The target is an HTH arsR-type domain-containing protein from Methanobrevibacter.

Target sequence: MSKVCEIKSIRNEIVEEVSKKMLPEEKYYESSNTFKILSDFNRVRIIDALNIGELCVCELSLLLDMSQSAISHQLRLLRNNDIVKFRKEDKKVYYSLNDFKITELIEKVRNIE

Starting minibinder sequence: MLRQELFDLLLDVGEYADAVRRNPTPEAIIDLELAVIDAYNFADQRGLSDDDIQQMIDNEGGDGRRRRRVQQAFEIYKAYRRIFL

Computed backbone of the complex, before any changes:
Amino acid sequence: MSKVCEIKSIRNEIVEEVSKKMLPEEKYYESSNTFKILSDFNRVRIIDALNIGELCVCELSLLLDMSQSAISHQLRLLRNNDIVKFRKEDKKVYYSLNDFKITELIEKVRNIE
Amino acid sequence: MLRQELFDLLLDVGEYADAVRRNPTPEAIIDLELAVIDAYNFADQRGLSDDDIQQMIDNEGGDGRRRRRVQQAFEIYKAYRRIFL
Repeated sequence: MSKVCEIKSIRNEIVEEVSKKMLPEEKYYESSNTFKILSDFNRVRIIDALNIGELCVCELSLLLDMSQSAISHQLRLLRNNDIVKFRKEDKKVYYSLNDFKITELIEKVRNIE
Repeated sequence: MLRQELFDLLLDVGEYADAVRRNPTPEAIIDLELAVIDAYNFADQRGLSDDDIQQMIDNEGGDGRRRRRVQQAFEIYKAYRRIFL
């Protein structure tokens, strides 16, 4: 259907202007993936806990009343998305946040009135 | 007694070992290492020896298929424990 639009040239100019100001495609993948990661009750709780202190799997399991296997799976996902990091000390692994911008985003969502 | 959580941790080791065999990326190897460490610490915290774990596997009732899967995962765990720990 030809658009019933005597402002066709105006629409073309604004489309081009918007296109020039759009971000590279990878930026939209990054932000979309971030929201996907944050859309889980347990993952948000793990992120909050690690924002407060460095914790191991056992401590997170106790704190959040989740099995150690469930914690391990969630930490793997968060680590593979660069949200958490770990350090090995003796035979213990301690997790901490790698990306503090995640907590800023969570806080903004909580403050939506 | 039977700790479903221990068996789940062992099965995770088996799964991550399979992932390394299919595609041995550094990320896959790290996932396997962390899974081995998690299973080790769970057992260590509870004073469970390899003999204790073997007895738990031998006494697993129900589907023999699960017992075989956990047994295989336990052998993989022991092998990689020597490498990572």

All structures and effects on binding described here come from computation, not experiment.

## Variant 1: positions 5 and 8

Can you say whether the binder attaches better after E5R and D8Q? No, it is predicted to attach far less well.

In the binder's first helix, Glu5 rests against target Ser67 and hydrogen-bonds to the backbone of Gln68. Arg5 keeps no lasting contact, while Gln8 moves closer to target Ser69 than Asp8 does. A plausible cause is that arginine cannot accept a backbone hydrogen bond as a carboxylate can. The starting design remains the incumbent, the best so far.

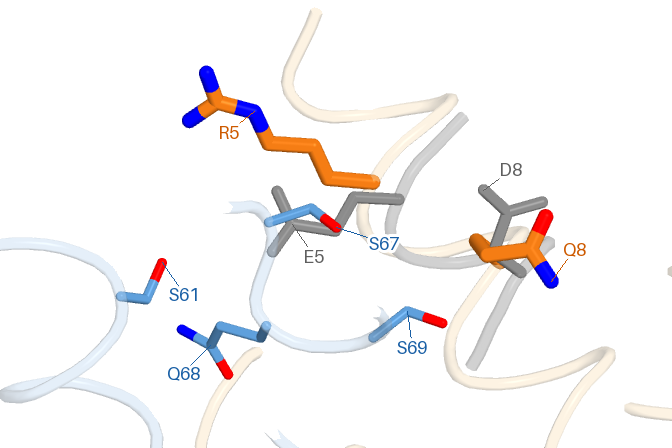
E5R and D8Q near target Ser67, Gln68 and Ser69, with old side chains gray, new ones orange and target residues blue. Only one of the repeated predictions is pictured each time, with dashes for its possible hydrogen bonds; only those that persist from model to model count as bonds in the text.

## Variant 2: positions 30 and 75

Would you expect I30E and E75D to loosen the binder's hold? No, they are predicted to tighten it.

Ile30, in the second helix, lies against target Arg79 and Phe86. Glu30 keeps the Phe86 contact and forms a salt bridge with Arg79, suiting a spot that is both greasy and charged. Position 75, in the fourth helix, makes no steady contact either way, so I30E is the likelier contributor. Both replacements enter the incumbent.

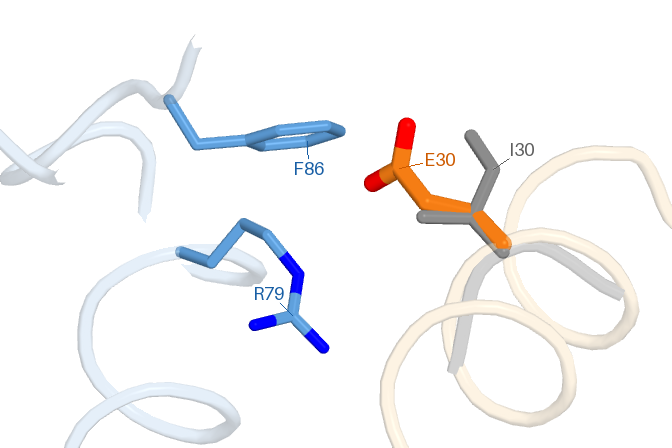
I30E beside target Arg79 and Phe86.

## Variant 3: positions 12 and 31

What's the likely effect of D12L and D31A? Likely no real change in predicted binding.

The binder's Asp12 hydrogen-bonds to target Ser69 and His73, whereas Leu12 only grazes Ser69 and Ser72. Ala31 still touches target Arg76 but lacks Asp31's salt bridges to Arg76 and Arg79. Binder Glu27 now pairs with Arg76 and bonds to Asn80, which may compensate. The incumbent stays.

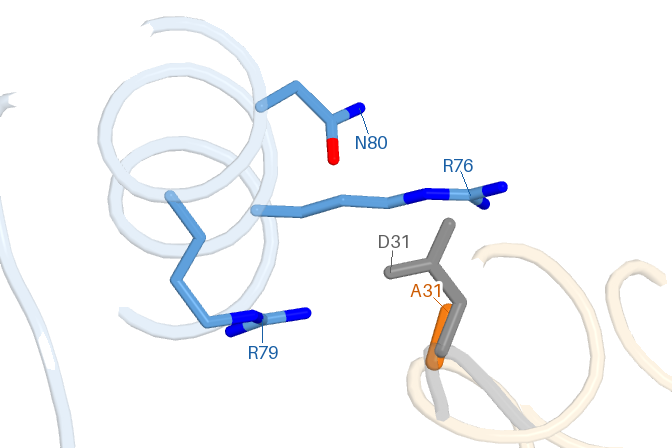
D31A near target Arg76, Arg79 and Asn80.

## Variant 4: positions 12 and 85

Does the binder attach better with D12A and L85F? No, the prediction is about as before.

Ala12 gives up Asp12's bonds to target Ser69 and His73, and Phe85, at the binder's tail, leans on target Lys91 as leucine does. Binder Asp31 gains a hydrogen bond to Asn80, while Glu30 loses its bridge to Arg79. Asp12 appears dispensable, and the incumbent is unchanged.

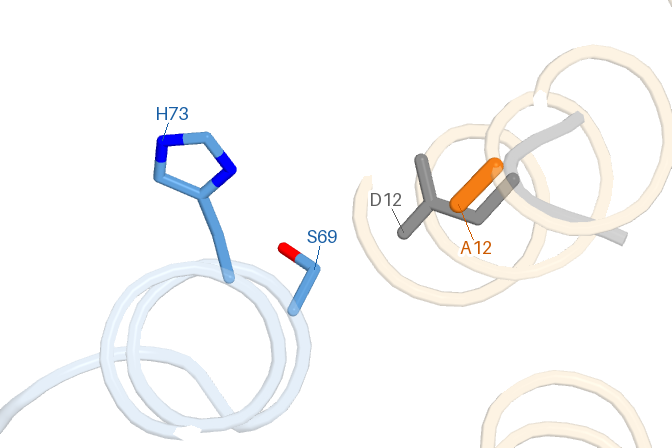
D12A beside target Ser69 and His73.

## Variant 5: positions 5 and 31

Would you expect E5R and D31E to weaken the grip? Yes, the predicted grip is much weaker.

The binder cannot be placed reliably, so its new contacts are unknown. The replacements remove Glu5's bond to the target's Gln68 backbone and lengthen the acid facing Arg76 and Arg79. E5R also features in the first variant's large loss, making it the suspect, though D31E may contribute. Neither is kept.

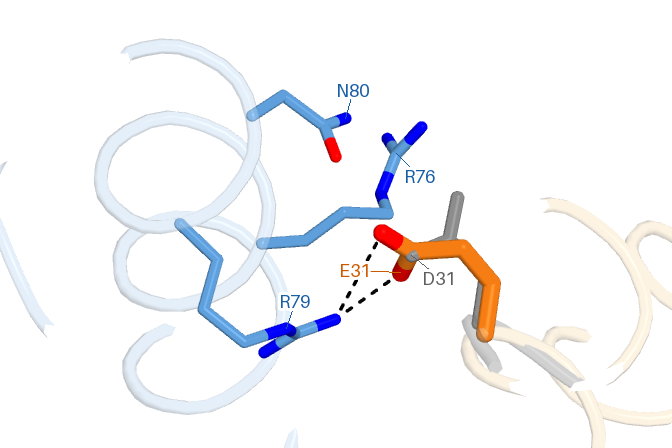
D31E near target Arg76, Arg79 and Asn80.

## Variant 6: positions 19 and 33

What are A19D and E33K likely to do? They bring a large loss in predicted binding.

Binder Asp19 forms a salt bridge with target Arg76, where alanine has no steady contact. Lys33, however, puts a positive charge beside target Lys88, formerly Glu33's partner. Binder Glu30 switches from Arg79 to Lys88, and Leu85 leaves Lys91. Repulsion and rearrangement probably outweigh the new bridge, and the incumbent stands.

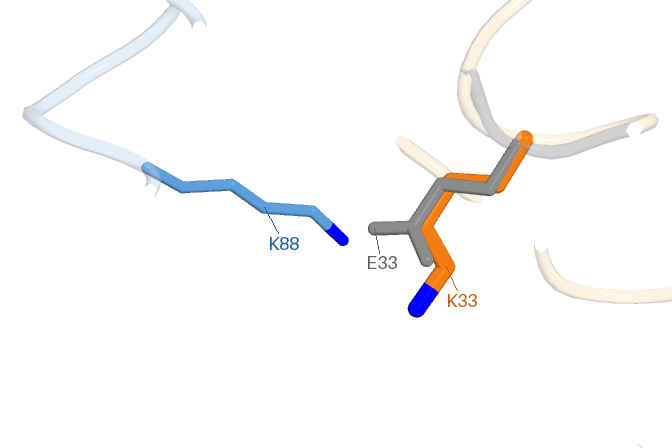
E33K beside target Lys88.

## Variant 7: positions 31 and 40

Can you say whether D31L and Y40G improve attachment? No, predicted attachment is far poorer.

No dependable binding position emerges. Leucine cannot reproduce Asp31's bridges to target Arg76 and Arg79. Glycine removes the Tyr40 ring that lies against target Lys91 and may also destabilize the second helix. Since alanine is tolerated at 31 in variant 3, lost charge alone seems an incomplete explanation. Both are dropped.

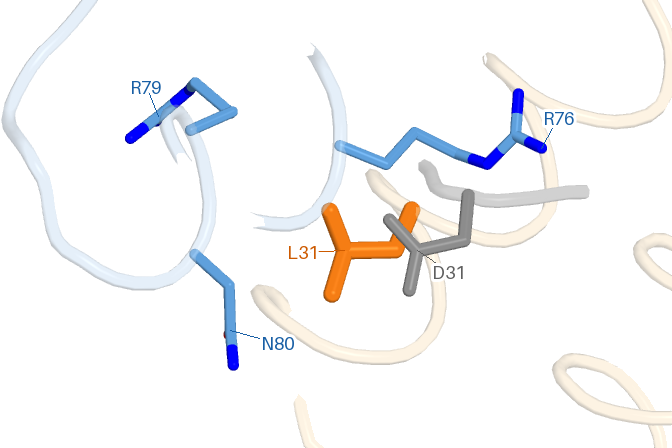
D31L near target Arg76, Arg79 and Asn80.

## Variant 8: positions 8 and 37

Would you expect D8W and I37R to loosen the hold? Yes, the modelled hold loosens greatly.

The binder's placement becomes uncertain. In the incumbent, Asp8 just brushes target Ser69, and Ile37 sits against target Val93. Arginine would bring charge to that hydrophobic contact, and tryptophan could crowd its surroundings, but the two effects cannot be separated. The incumbent remains.

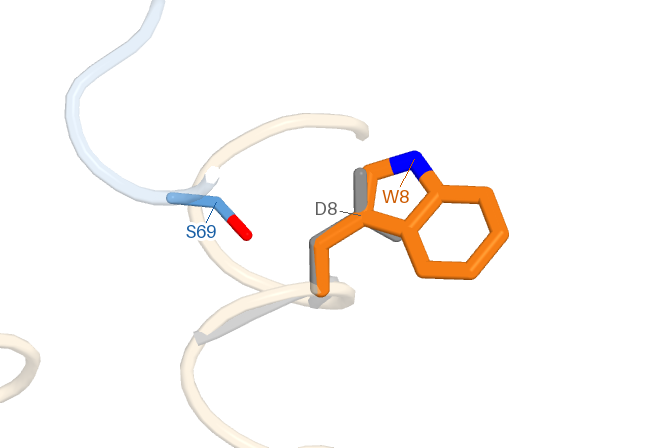
D8W near target Ser69, with the variant laid onto the incumbent's pose.

## Variant 9: positions 27 and 38

What's the likely effect of E27D and D38N? Predicted binding hardly moves.

Neither acid at binder position 27 holds a steady contact. Asn38 trades Asp38's hydrogen bond to target Ser72 for glancing contacts with Val57, Gln68 and Ser72, while binder Leu9 reaches Gln68. The Ser72 bond seems to matter little here. The replacements are not retained.

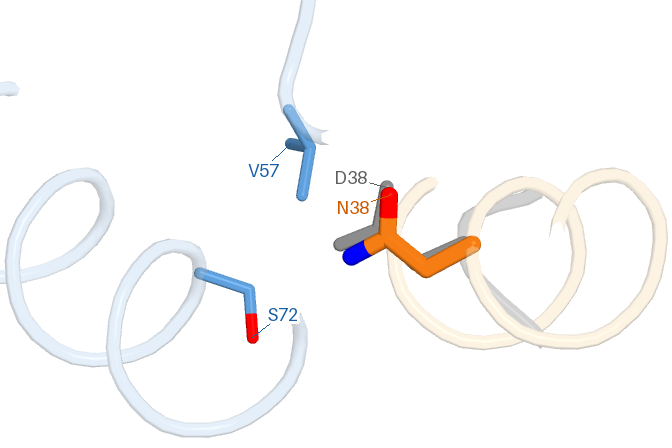
D38N near target Val57 and Ser72.

## Variant 10: positions 5 and 8

Does the binder attach better after E5D and D8N? Yes, it is predicted to attach better.

Like Glu5, binder Asp5 touches target Ser67 and bonds to the Gln68 backbone, but it also bonds to both the backbone and side chain of Ser69. These residues begin a target helix, where exposed backbone NH groups suit a short carboxylate. Asn8 skims Ser69 as Asp8 does, and binder Asp31 gains a bond to Asn80. The contacts point to E5D, though it is not tested alone. This variant becomes the incumbent.

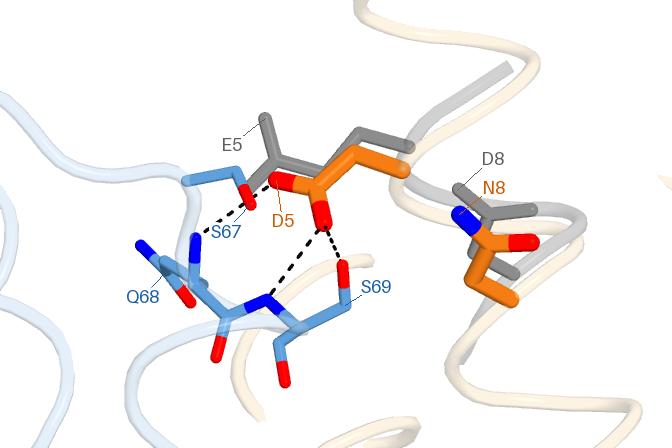
E5D and D8N near target Ser67, Gln68 and Ser69.

## Variant 11: positions 12 and 30

Would you expect D12L and E30Q to loosen the hold? No, the predicted hold is essentially unchanged.

Binder Leu12 lies against target His73 without aspartate's hydrogen bond. Gln30 retains the contact with target Phe86 but loses the bridge to Arg79. Position 30 may therefore need suitable length and polarity more than charge. The incumbent keeps Asp12 and Glu30.

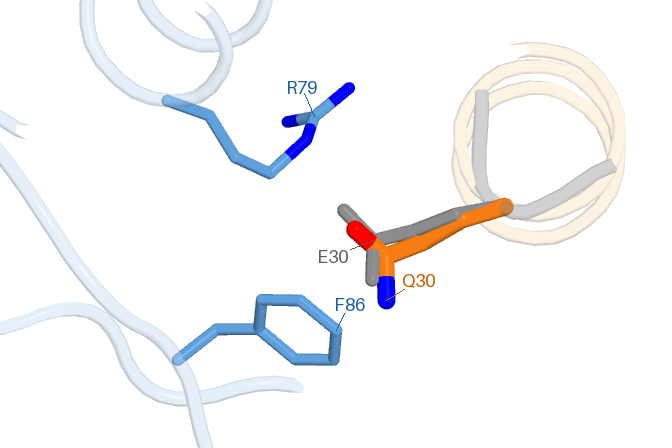
E30Q beside target Arg79 and Phe86.

## Variant 12: positions 41 and 45

What is likely to follow from N41W and Q45F? A large drop in predicted binding.

Binder Trp41 preserves Asn41's bond to the target's Lys91 backbone and adds packing against Lys91 and Lys92. Phe45 loses Gln45's contact with target Cys58 and its bond to Gln68. Farther away, binder Asp5 loses its hydrogen bonds to Gln68 and Ser69, suggesting that the bulky rings shift the binder off that anchor. Neither is carried forward.

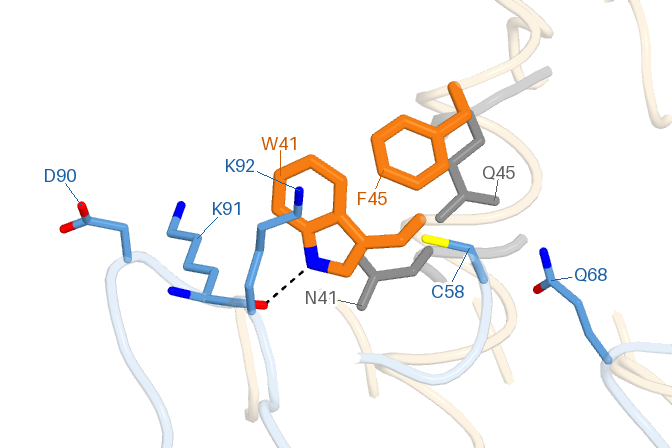
N41W and Q45F near target Cys58, Gln68, Lys91 and Lys92.

## Variant 13: positions 31 and 33

Can you say whether D31L and E33Y make the binder attach better? No, it is computed to attach much less well.

Binder Leu31 touches target Arg76 and Asn80, and Tyr33 touches Lys88, but the salt bridges from both positions disappear. Binder Asp12 abandons His73 for Arg76, which also bonds to binder Tyr16. Packing seems a poor substitute for charge pairing when both acids go together. The incumbent holds.

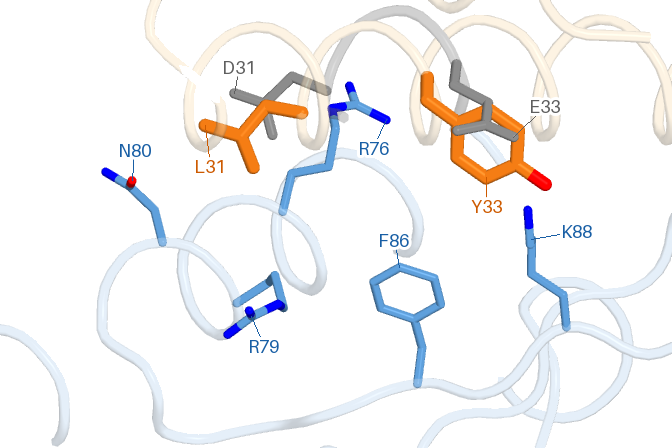
D31L and E33Y near target Arg76, Arg79, Asn80 and Lys88.

## Variant 14: positions 5 and 8

Would you expect D5Y and N8L to weaken the grip? Yes, the prediction is a far weaker grip.

The model finds no convincing placement. Binder Asn8 makes only a faint contact with target Ser69, whereas Asp5 bonds to Gln68 and Ser69. Exchanging that compact acid for a large ring is the more probable cause, consistent with the losses involving Arg5. Both replacements are discarded.

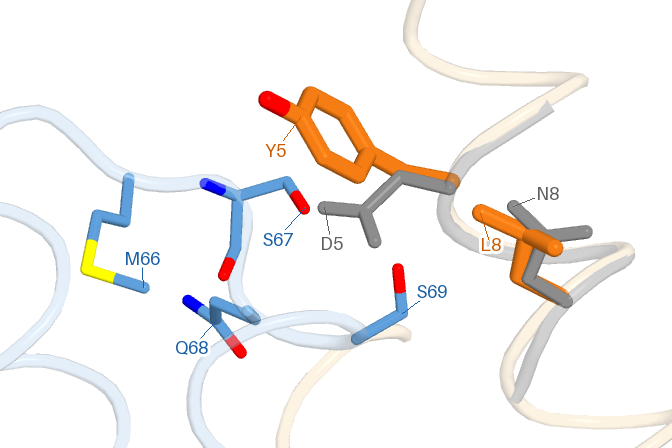
D5Y and N8L near target Ser67, Gln68 and Ser69, with the variant laid onto the incumbent's pose.

## Variant 15: positions 12 and 41

What's the likely effect of D12H and N41D? Likely a large loss in predicted binding.

The binding arrangement is too uncertain to read. Binder Asp12 bonds to target His73, but alanine and leucine are tolerated there, which turns suspicion toward N41D. Asparagine can donate a hydrogen bond to the target's Lys91 backbone, and charged aspartate cannot. A poor fit of histidine remains possible. The incumbent stays.

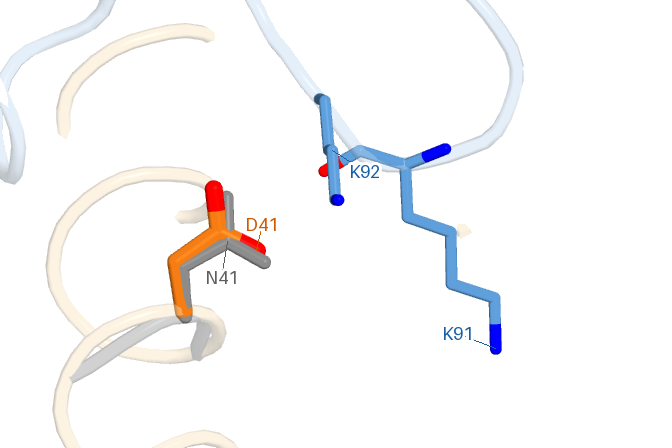
N41D near target Lys91 and Lys92, with the variant laid onto the incumbent's pose.

## Variant 16: positions 9 and 38

Does the binder attach better with L9T and D38T? No, it is predicted to attach less well.

Binder Thr38 preserves Asp38's bond to target Ser72, but Thr9 scarcely reaches Ser69, against which Leu9 rests. Binder Asp5 loses its Ser67 contact and its bonds to the Gln68 and Ser69 backbone, although Asp12 gains a bond to Ser69. Leucine may help seat the first helix for Asp5. Neither replacement is kept.

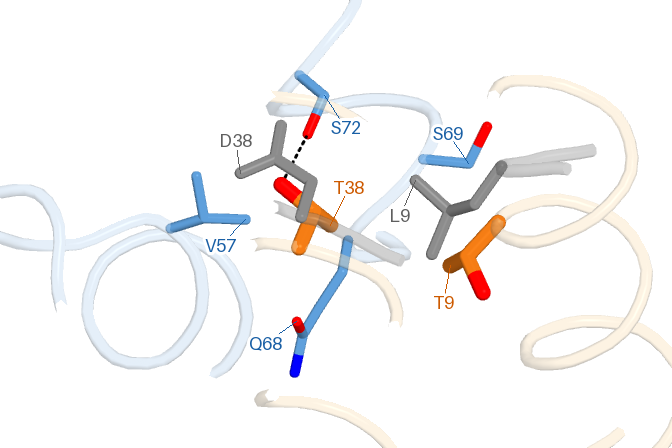
L9T and D38T near target Val57, Gln68, Ser69 and Ser72.

## Variant 17: positions 27 and 80

Would you expect E27Q and Y80E to loosen the hold? No, the modelled hold tightens.

Binder Gln27 settles against target Asn80, where Glu27 has no steady contact in the incumbent. The binder's own position 80, in its fourth helix, stays off the target as tyrosine or glutamate. The new contact may help, but it is a modest change that does not fully explain the gain. Both replacements join the incumbent.

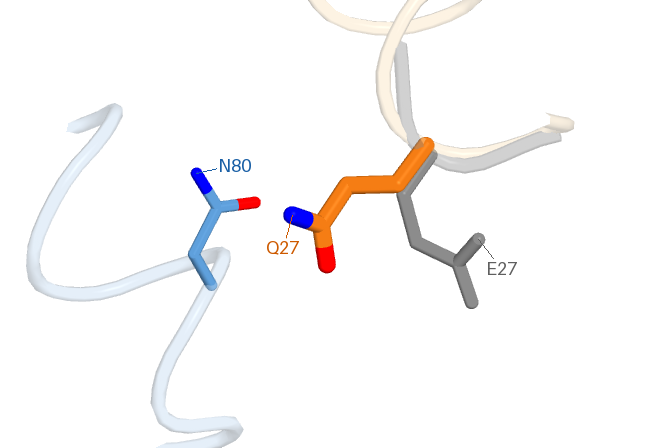
E27Q beside target Asn80.

## Variant 18: positions 30 and 34

What are E30D and L34Q likely to do? They cause a steep fall in predicted binding.

No trustworthy complex emerges. In the incumbent, binder Leu34 nestles against target Arg79, Phe86 and Val93, a largely hydrophobic surface that polar glutamine probably suits poorly. Asp30 may also be too short to span Arg79 and Phe86 as glutamate does. The incumbent is unchanged.

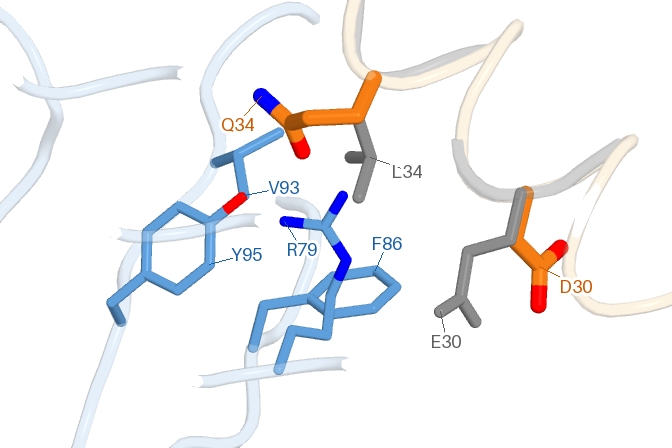
E30D and L34Q near target Arg79, Phe86, Val93 and Tyr95, with the variant laid onto the incumbent's pose.

## The resulting design

The best design is variant 17, carrying E5D, D8N, E27Q, I30E, E75D and Y80E. Its interface is confidently modelled, and it is predicted to bind far better than the start.

Final sequence: MLRQDLFNLLLDVGEYADAVRRNPTPQAIEDLELAVIDAYNFADQRGLSDDDIQQMIDNEGGDGRRRRRVQQAFDIYKAERRIFL

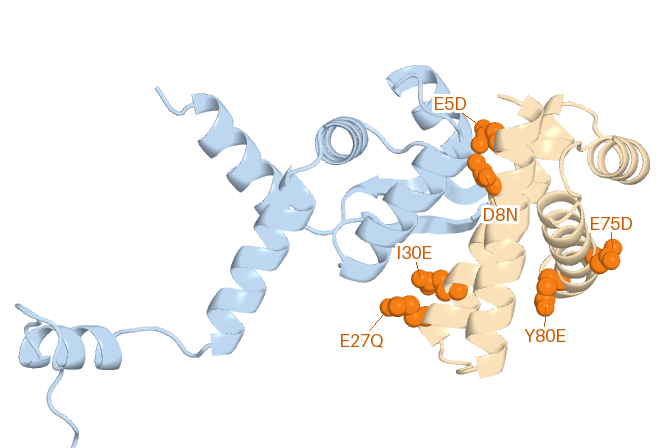
The whole final complex, with the target pale blue, the binder pale orange and side chains that differ from the start as orange spheres.

## What this target wants

Because replacements come in pairs, these preferences are inferences. On the binder's first helix, the predictions favor a short acid at position 5, bonded to target Gln68 and Ser69, with leucine at 9 beside it. Position 12 is more forgiving, accepting alanine or leucine.

On the second helix, they favor hydrophobic Leu34 and Ile37 over the target's Phe86 and Val93 patch, with acids at 31 and 33 facing Arg76, Arg79 and Lys88. Alanine is tolerated at 31 when binder Glu27 takes over Arg76. Position 30 suits glutamate or glutamine, and glutamine at 27 can reach target Asn80. Farther along, the favored design keeps Tyr40 and hydrogen-bond donor Asn41 at target Lys91, and Gln45 at Cys58 and Gln68.

The predictions argue against arginine or tyrosine at 5, leucine at 31, a positive charge facing target Lys88, polar or charged residues at 34 and 37, glycine at 40, an acid at 41, and large rings at 41 and 45 together.